# Fitting a nanobody to the loop and helices of a RidA protein

The site on this RidA family protein from Actinomadura sp. posed a problem of mixed chemistry. A loop carrying proline and glycine lay beside helices that presented a tryptophan among serines, threonines and charged residues. A binder had to cover the nonpolar patches without stranding the polar groups between them.

Target sequence: MAAEIIRINPESLHETPGYHHITVAEAGRTAHLAGQCPLDRSGSLVGPGSIEAQVDQVVENALAALAAVEARPQDVVRSVIYVRSDDREDLSTAWSRLTASDLGPAFTSASTLLGVAQLGFPGQLVEVDLTAALPG

Starting nanobody: EVQLLESGGGLVQPGGSLRLSCAASGRTGSIIAMAWFRQAPGKERELVSEIFFMGDTNYADSVKGRFTISRDNSKNTLYLQMNSLKPEDTAVYYCNARVVEGADYVDYWGQGTLVTVSS

In silico complex, binder last:
């Protein structure tokens, strides 16, 4: 059964590019995913130098992590997106690619998009941190 | 929930220009992207250009440098400036808006406006 999740954009707050200002989940089990990185199964970086290619690998990894706990992207209540860049255009590229992907419903949750100076793996440009509400 | 109305199509000679407009109405605050698609006779509908909420744009290779997408947020209107038109640009042009409704992405479409490029 899907978790009961309420998405709220109060009229007093600004319009958004698809996320909700507030995501409310009933008390219950919560899955806290580690930040998903653009590494393949062997731990190798996929898509060096390409935000879009790295987003694609992060999407694949995040979907696999959600599936492991029987969660769907729609069950995500909180997302944080990190992009290694001081260029706002790179942040927009990452957001647009993420929202257009099969992981897209996750970004209708309460979401934060940040440019950062560095990420943990060599060559890493993108990282996505998700929290999902689980049934029961 | 969102209604889209295209205008600006017509007959134009090769090398000419047209400006398409798409007026959006209804619950437009949930629009996260708008786009122009086109469908030539006997072909599949194809993406021409898109513009996202945060302002970044994309163009099909066949139109880069000739077409410019823009959006006037104050009027909720999407534009496509088409320059250096070629016969292969002949198609019905459709406005598309991608909207978030709950956790779902929903596409809304206009009825289309015909562009004919012919000598």
């Amino acid at each position: 059964m899907a978790a009961e999740i309420i998405r709220i954009n109060p009229e007093s707050l600004h319009e958004t590019p698809g996320y909700h200002h507030i995501t409310v989940a009933e008390a219950g089990r919560t899955a806290h995913l580690a930040g998903q990185c653009p590494l393949d199964r062997s731990g190798s970086l996929v898509g060096p130098g390409s935000i879009e290619a790295q987003v694609d690998q992060v999407v694949e990894n995040a979907l696999a992590a959600l599936a492991a706990v029987e969660a769907r992207p729609q069950d995500v209540v909180r997302s944080v997106i990190y992009v290694r860049s001081d260029d706002r255009e790179d942040l927009s590229t990452a957001w647009s690619r993420l929202t257009a992907s099969d992981l897209g419903p996750a970004f209708t949750s309460a979401s934060t998009l940040l440019g950062v100076a560095q990420l943990g793996f060599p060559g890493q440009l993108v990282e996505v941190d998700l929290t999902a509400a689980l049934p029961g | 929930e969102v209604q889209l109305l295209e205008s600006g199509g017509g007959l134009v000679q090769p090398g000419g220009s047209l400006r398409l407009s798409c007026a959006a109405s209804g619950r437009t605050g949930s629009i996260i992207a708008m786009a122009w698609f086109r469908q030539a006779p006997g072909k599949e509908r194809e993406l021409v250009s898109e513009i996202f909420f945060m302002g970044d744009t994309n163009y099909a290779d066949s139109v880069k440098g000739r077409f410019t997408i823009s959006r006037d947020n104050s009027k909720n209107t999407l534009y496509l400036q088409m320059n250096s038109l070629k016969p292969e640009d002949t198609a019905v042009y459709y406005c598309n808006a991608r909207v978030v409704e709950g956790a779902d992405y929903v596409d809304y479409w206009g009825q289309g406006t015909l562009v004919t490029v012919s000598s």

Every structure and binding outcome here came from prediction, and none was measured. Residues are numbered sequentially along each chain, without an antibody numbering scheme. Each variant was built on, and compared with, the best design up to that point, called the working design.

## The contact loops, from CDR3 to CDR2

The first variant combined D56R, V100I and G102A. The binder's Asp56, in CDR2, rested against the target's Ser92. In CDR3, Val100 lay on the target's Gly18 and Thr108, while Gly102 grazed Arg7, His20 and Thr108. The predicted outcome was a large loss of affinity. No reliable pose emerged, so the effects of the reversed charge and the added bulk could not be separated.

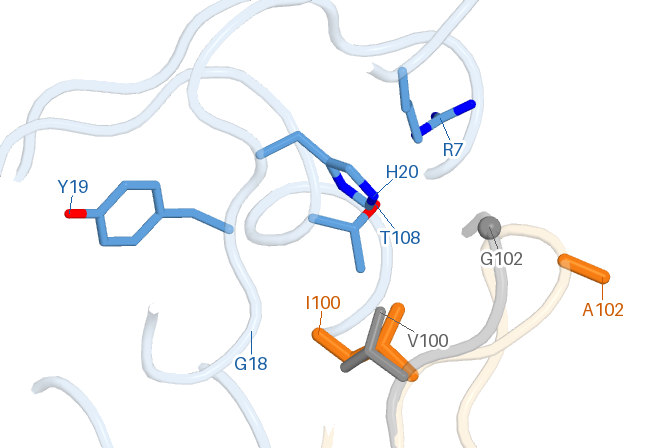
V100I and G102A, laid onto the earlier pose near the target's Gly18, His20 and Thr108, with old side chains gray, new ones orange and target residues blue. In every panel, a dashed line is a polar contact in that particular model; the text counts only contacts that most of the models share.

S30G removed the side chain of a CDR1 serine that had no consistent contact with the target. Predicted binding afterward was about the same. Gly30 made no lasting contact either, although the binder's Met54 now reached the target's Leu113. The serine seemed dispensable, but the edit was not kept.

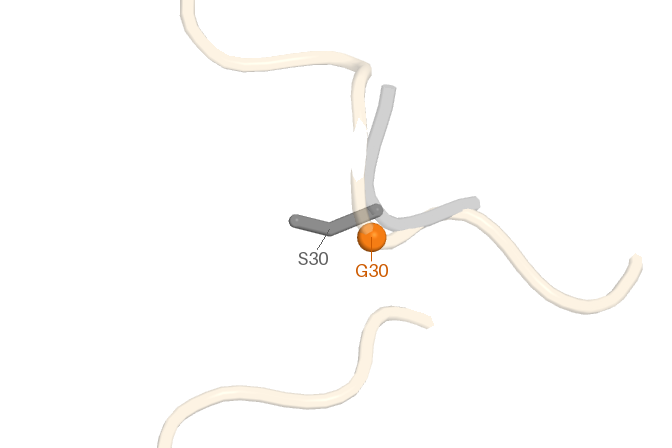
S30G, with no target residue close enough to be drawn.

S30G then returned alongside M54F. The binder's Met54, in CDR2, lay against the target's helical Ser92 and Trp95 and made a backbone hydrogen bond to Arg88. The modelled interaction gained strength over the working design, and both edits were carried forward. Phe54 kept Ser92 and Trp95 and added the target's Pro17, though the bond to Arg88 was gone. Since S30G alone had changed little, the phenylalanine probably drove the gain, its broad ring suiting a patch of proline and tryptophan.

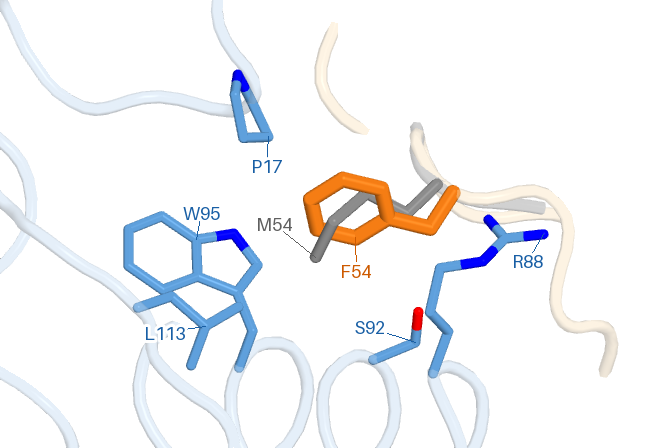
M54F beside the target's Pro17, Arg88, Ser92, Trp95 and Leu113.

## Around the target's proline loop

The next variant made G29A, F53I and F54I. The binder's Gly29 brushed the target's Glu15 and Thr16, Phe53 covered Thr16 and Pro17, and Phe54 sat against Pro17, Ser92 and Trp95. The prediction was a steep loss of affinity, with no dependable pose. Branched isoleucines may have been poor substitutes for two flat rings, though no edit was tested separately.

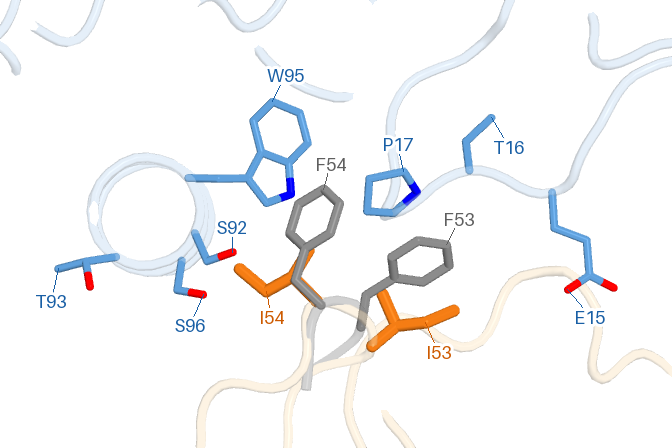
F53I and F54I, laid onto the earlier pose near the target's Thr16, Pro17, Ser92 and Trp95.

G29K, I32W and Y105A came together. Gly29 lay at the edge of the target's loop, and Ile32, also in CDR1, touched its Pro17. The binder's Tyr105, in CDR3, covered the target's Thr99, Gly104, Pro105 and Thr108 and hydrogen-bonded to the Gly104 backbone. Binding was predicted to be far weaker, and the complex could not be modelled with confidence. Removing such a well-connected ring was a plausible cause, as was crowding from the new tryptophan.

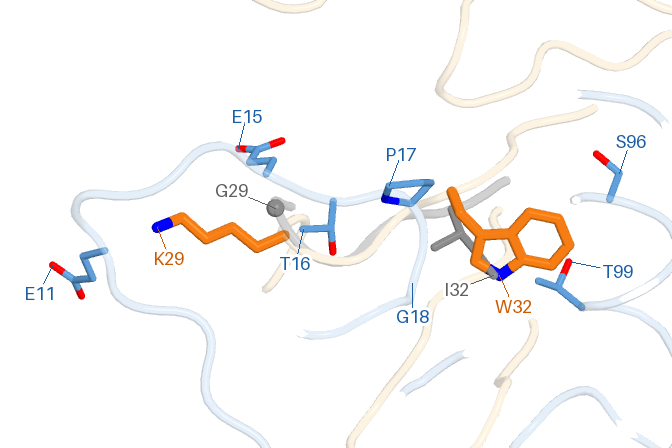
I32W and G29K near the target's Glu15, Thr16, Pro17 and Thr99.

I32F and F53S altered both of the binder's Ile32 and Phe53, which shared the target's Pro17, with Phe53 also covering Thr16. The computed interaction lost much of its strength against the working design and had no trustworthy pose. A ring added at position 32 apparently could not replace the one removed at 53, and may itself have been too large.

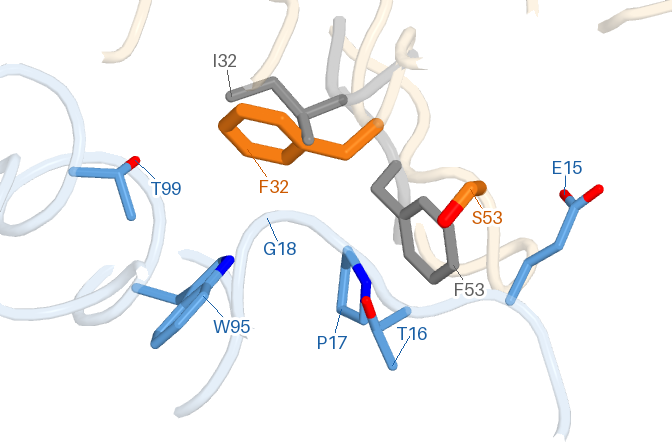
I32F and F53S near the target's Thr16, Pro17, Trp95 and Thr99.

## Along the target's helices

Another variant carried D56Q, A103N and Y105L. The binder's Asp56 now only skimmed the target's Ser92 and Ser96, Ala103 rested on Gln74, and Tyr105 held its patch around the target's Gly104. The predicted result was a large drop in affinity, without a credible pose. Leucine is nonpolar but offers neither a ring nor a side-chain hydrogen bond, which may have mattered, although the other edits could also have contributed.

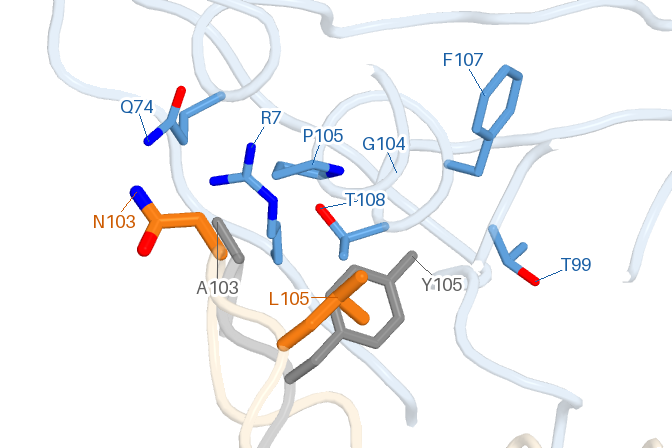
Y105L and A103N near the target's Gln74, Thr99, Gly104 and Thr108.

F52N replaced a CDR2 phenylalanine that made only glancing contact with the target's Ser96. Predicted binding was stronger, and this became the working design. Asn52 hydrogen-bonded to the target's Ser92, while the binder's Asp56 gained a salt bridge to Arg88, at the price of approaching the like-charged Glu89. A small amide likely suited this serine-lined face better than an underused ring.

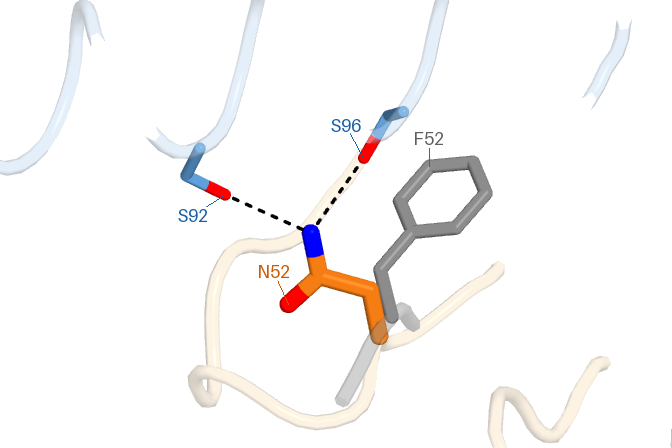
F52N beside the target's Ser92 and Ser96.

Y105W enlarged the CDR3 ring that covered the target's Thr99, Gly104, Pro105 and Thr108. The modelled interaction kept roughly the strength of the working design, and the edit was set aside. Trp105 preserved the hydrogen bond to the target's Gly104 backbone and traded Pro105 for Gly18 and Phe107. Elsewhere, the binder's Ile32 reached Gly18, and its Arg98 bonded to the backbone of the target's Thr99. Either ring seemed able to fill this patch and donate the same bond.

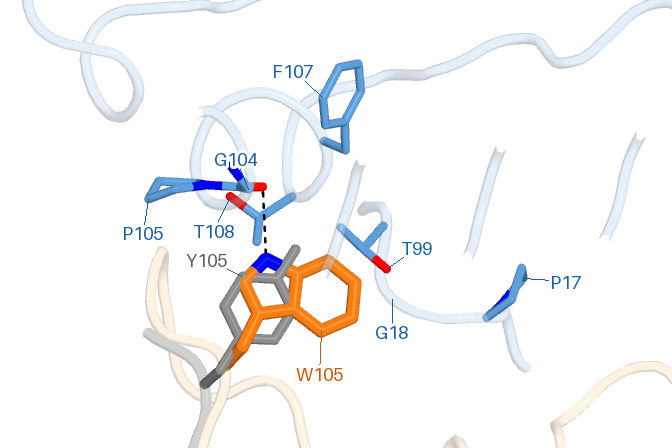
Y105W among the target's Gly18, Thr99, Gly104, Phe107 and Thr108.

## Where loop and helices meet

F53R, D56G and V100G were tried together. The binder's Phe53 spanned the target's Glu15, Thr16 and Pro17, and Val100 lay on Gly18 and Thr108. Asp56 paired with the target's Arg88 and bonded to Ser92, close to Glu89. The predicted outcome was a severe loss of affinity, with no convincing pose. Losing two side chains and a ring probably removed too much support at once.

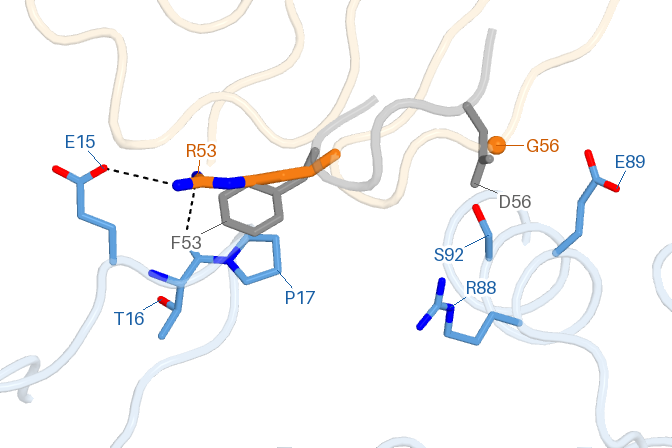
F53R and D56G near the target's Glu15, Pro17, Arg88, Glu89 and Ser92.

The next variant joined I32N and R98T to Y105W. The binder's Ile32 touched the target's Pro17, Arg98 in CDR3 had no regular partner, and Tyr105 occupied its usual patch. Binding was predicted to be stronger, and all three edits were kept.

Asn32 hydrogen-bonded to the target's Trp95 and Thr99, while Thr98 stayed out of contact. Trp105 kept its backbone bond and extended to the target's Pro17, Gly18 and Trp95, as the binder's Phe54 let go of Pro17. Y105W alone had been neutral, so the new polar bonds were an appealing explanation, but an effect of R98T or of the combination remained possible.

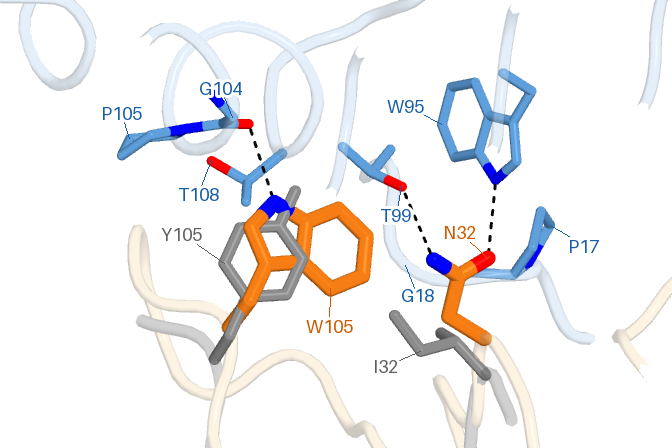
Y105W and I32N among the target's Pro17, Gly18, Trp95, Thr99 and Gly104.

## The rim of the interface

G29N, D56S and D104N followed. The binder's Gly29 just reached the target's Glu15, and Asp104 in CDR3 grazed Gln74 and Thr108. Asp56 still sat between the target's Arg88 and Glu89, bonded to Ser92. The computed interaction gained strength over the working design, and the three edits were adopted.

Ser56 gave up the salt bridge but hydrogen-bonded to both Glu89 and Ser92. Asn29 settled against the target's Glu15 and bonded to the Thr16 backbone, as did the backbone of the binder's Gly30. Asn104 remained peripheral. The binder's Asn32 also nestled against Trp95, and Phe54 reached Leu113. Relief of charge repulsion and a better-fastened CDR1 could both have helped.

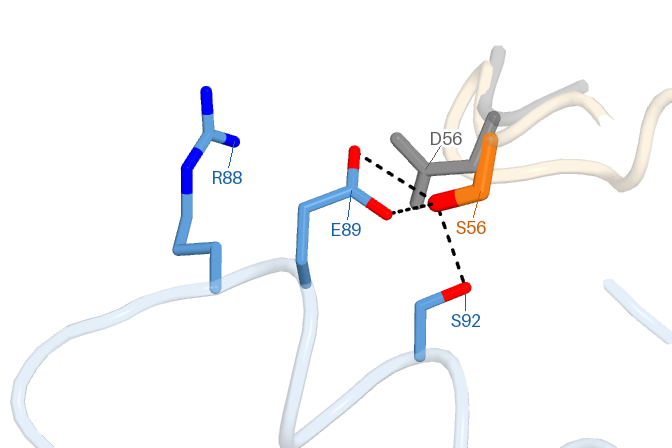
D56S beside the target's Arg88, Glu89 and Ser92.

A103F put a ring in place of the small CDR3 alanine resting on the target's Gln74. The prediction was a loss of affinity, even though Phe103 kept Gln74 and added the target's Arg7 and Pro105. The contacts alone did not explain this, though a bulky hydrophobe may have been ill suited to such a polar edge.

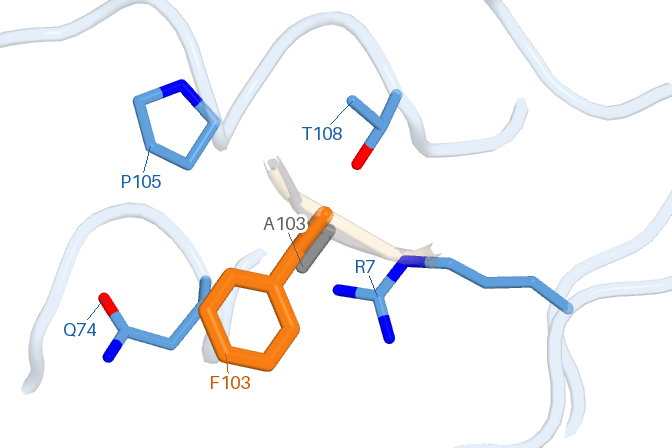
A103F near the target's Arg7, Gln74, Pro105 and Thr108.

## CDR1 and the neighbouring CDR2 rings

I31R, N32I and F53D formed another variant. The binder's Ile31 lightly touched the target's Thr16 and Pro17, which Phe53 covered, and Asn32 bonded to Trp95 and Thr99. Predicted binding was much weaker, and no pose could be trusted. Isoleucine had been tolerated at position 32 earlier, so suspicion fell more on the two charges introduced beside the target's proline.

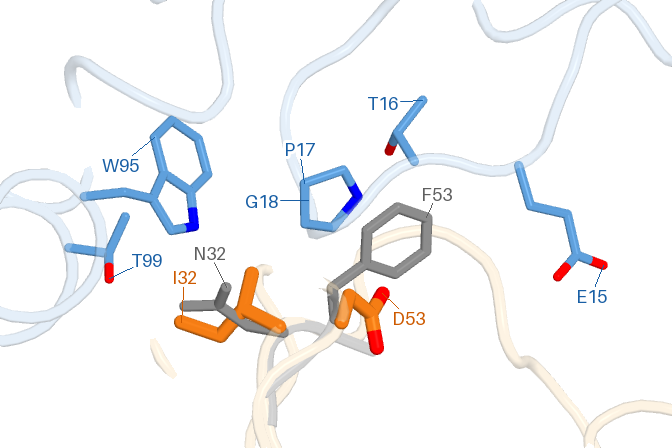
N32I and F53D, laid onto the earlier pose near the target's Thr16, Pro17, Trp95 and Thr99.

T28R and I31F were combined with F54Y. The binder's Thr28 and Ile31 skirted the target's loop, at Glu15 and at Thr16 and Pro17 respectively, while Phe54 lay against Ser92, Trp95 and Leu113. The modelled interaction lost a great deal of strength against the working design.

Arg28 and Phe31 made only faint contact, and Tyr54 lost Ser92. The binder's Asn29 lost its bond to the target's Thr16, and Val100 lost a contact with His20. New contacts from the binder's Gly30 to Glu15, Asn32 to Pro17 and Trp105 to Phe107 did not compensate. The interface seemed to have shifted, but no single edit could be blamed.

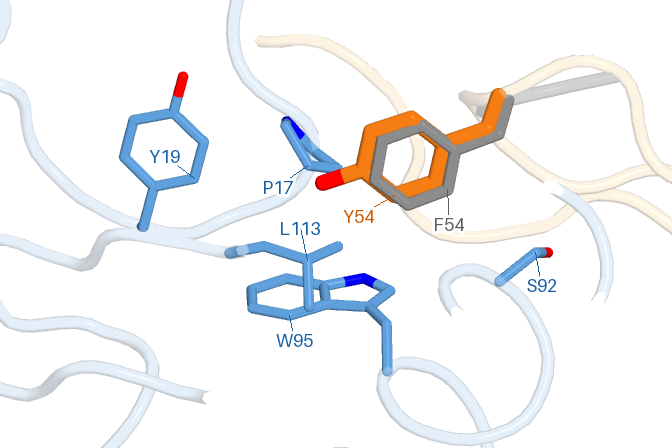
F54Y near the target's Pro17, Ser92, Trp95 and Leu113.

F53H changed only the CDR2 ring covering the target's Thr16 and Pro17. The predicted outcome was a loss of affinity. His53 touched the same two residues, so the difference probably lay in the quality of contact, with a smaller, more polar ring making a poorer cover for proline.

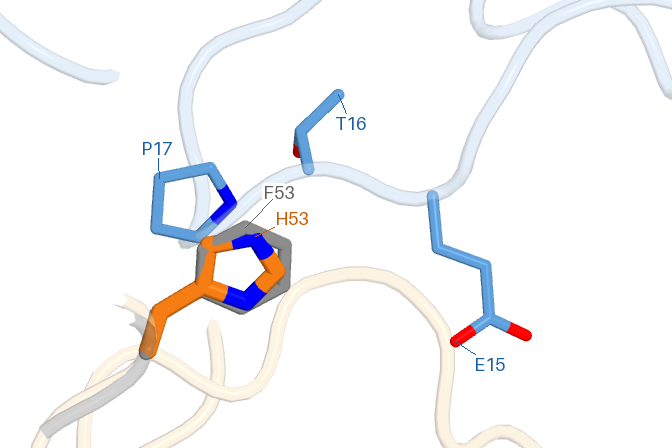
F53H beside the target's Glu15, Thr16 and Pro17.

## What this target wants from a binder

The best design was the one completed by G29N, D56S and D104N, which also carried S30G, I32N, F52N, M54F, R98T and Y105W. Its interface was modelled with confidence, and its predicted binding was far stronger than that of the starting nanobody.

Final sequence: EVQLLESGGGLVQPGGSLRLSCAASGRTNGINAMAWFRQAPGKERELVSEINFFGSTNYADSVKGRFTISRDNSKNTLYLQMNSLKPEDTAVYYCNATVVEGANWVDYWGQGTLVTVSS

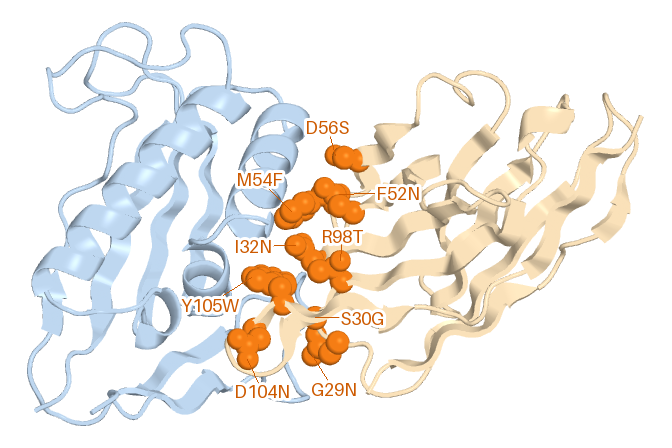
The final complex, with the target pale blue, the binder pale orange and side chains that differ from the start shown as orange spheres.

The predictions favored three aromatic anchors on the binder. Phe53 covered the target's Thr16 and Pro17, and Phe54 lay against Ser92, Trp95 and Leu113. Position 105 took tyrosine or tryptophan, either able to cover the target's Thr99 and Thr108 while bonding to its Gly104 backbone.

Around these, the predictions favored small, neutral hydrogen-bonding side chains. The clearest case was the binder's Asn52, facing the target's Ser92 and Ser96. Asn32 at Trp95 and Thr99, Ser56 at Glu89 and Ser92, and Asn29 at the Thr16 backbone fitted the pattern, though each arrived with other edits. Compact nonpolar residues, Val100 and Ala103, completed the CDR3 surface.

The predictions argued most directly against histidine at binder position 53 and a bulky ring at 103. They also disfavored, on evidence from combined edits only, large rings at 32 and nonaromatic replacements for the anchors at 53, 54 and 105.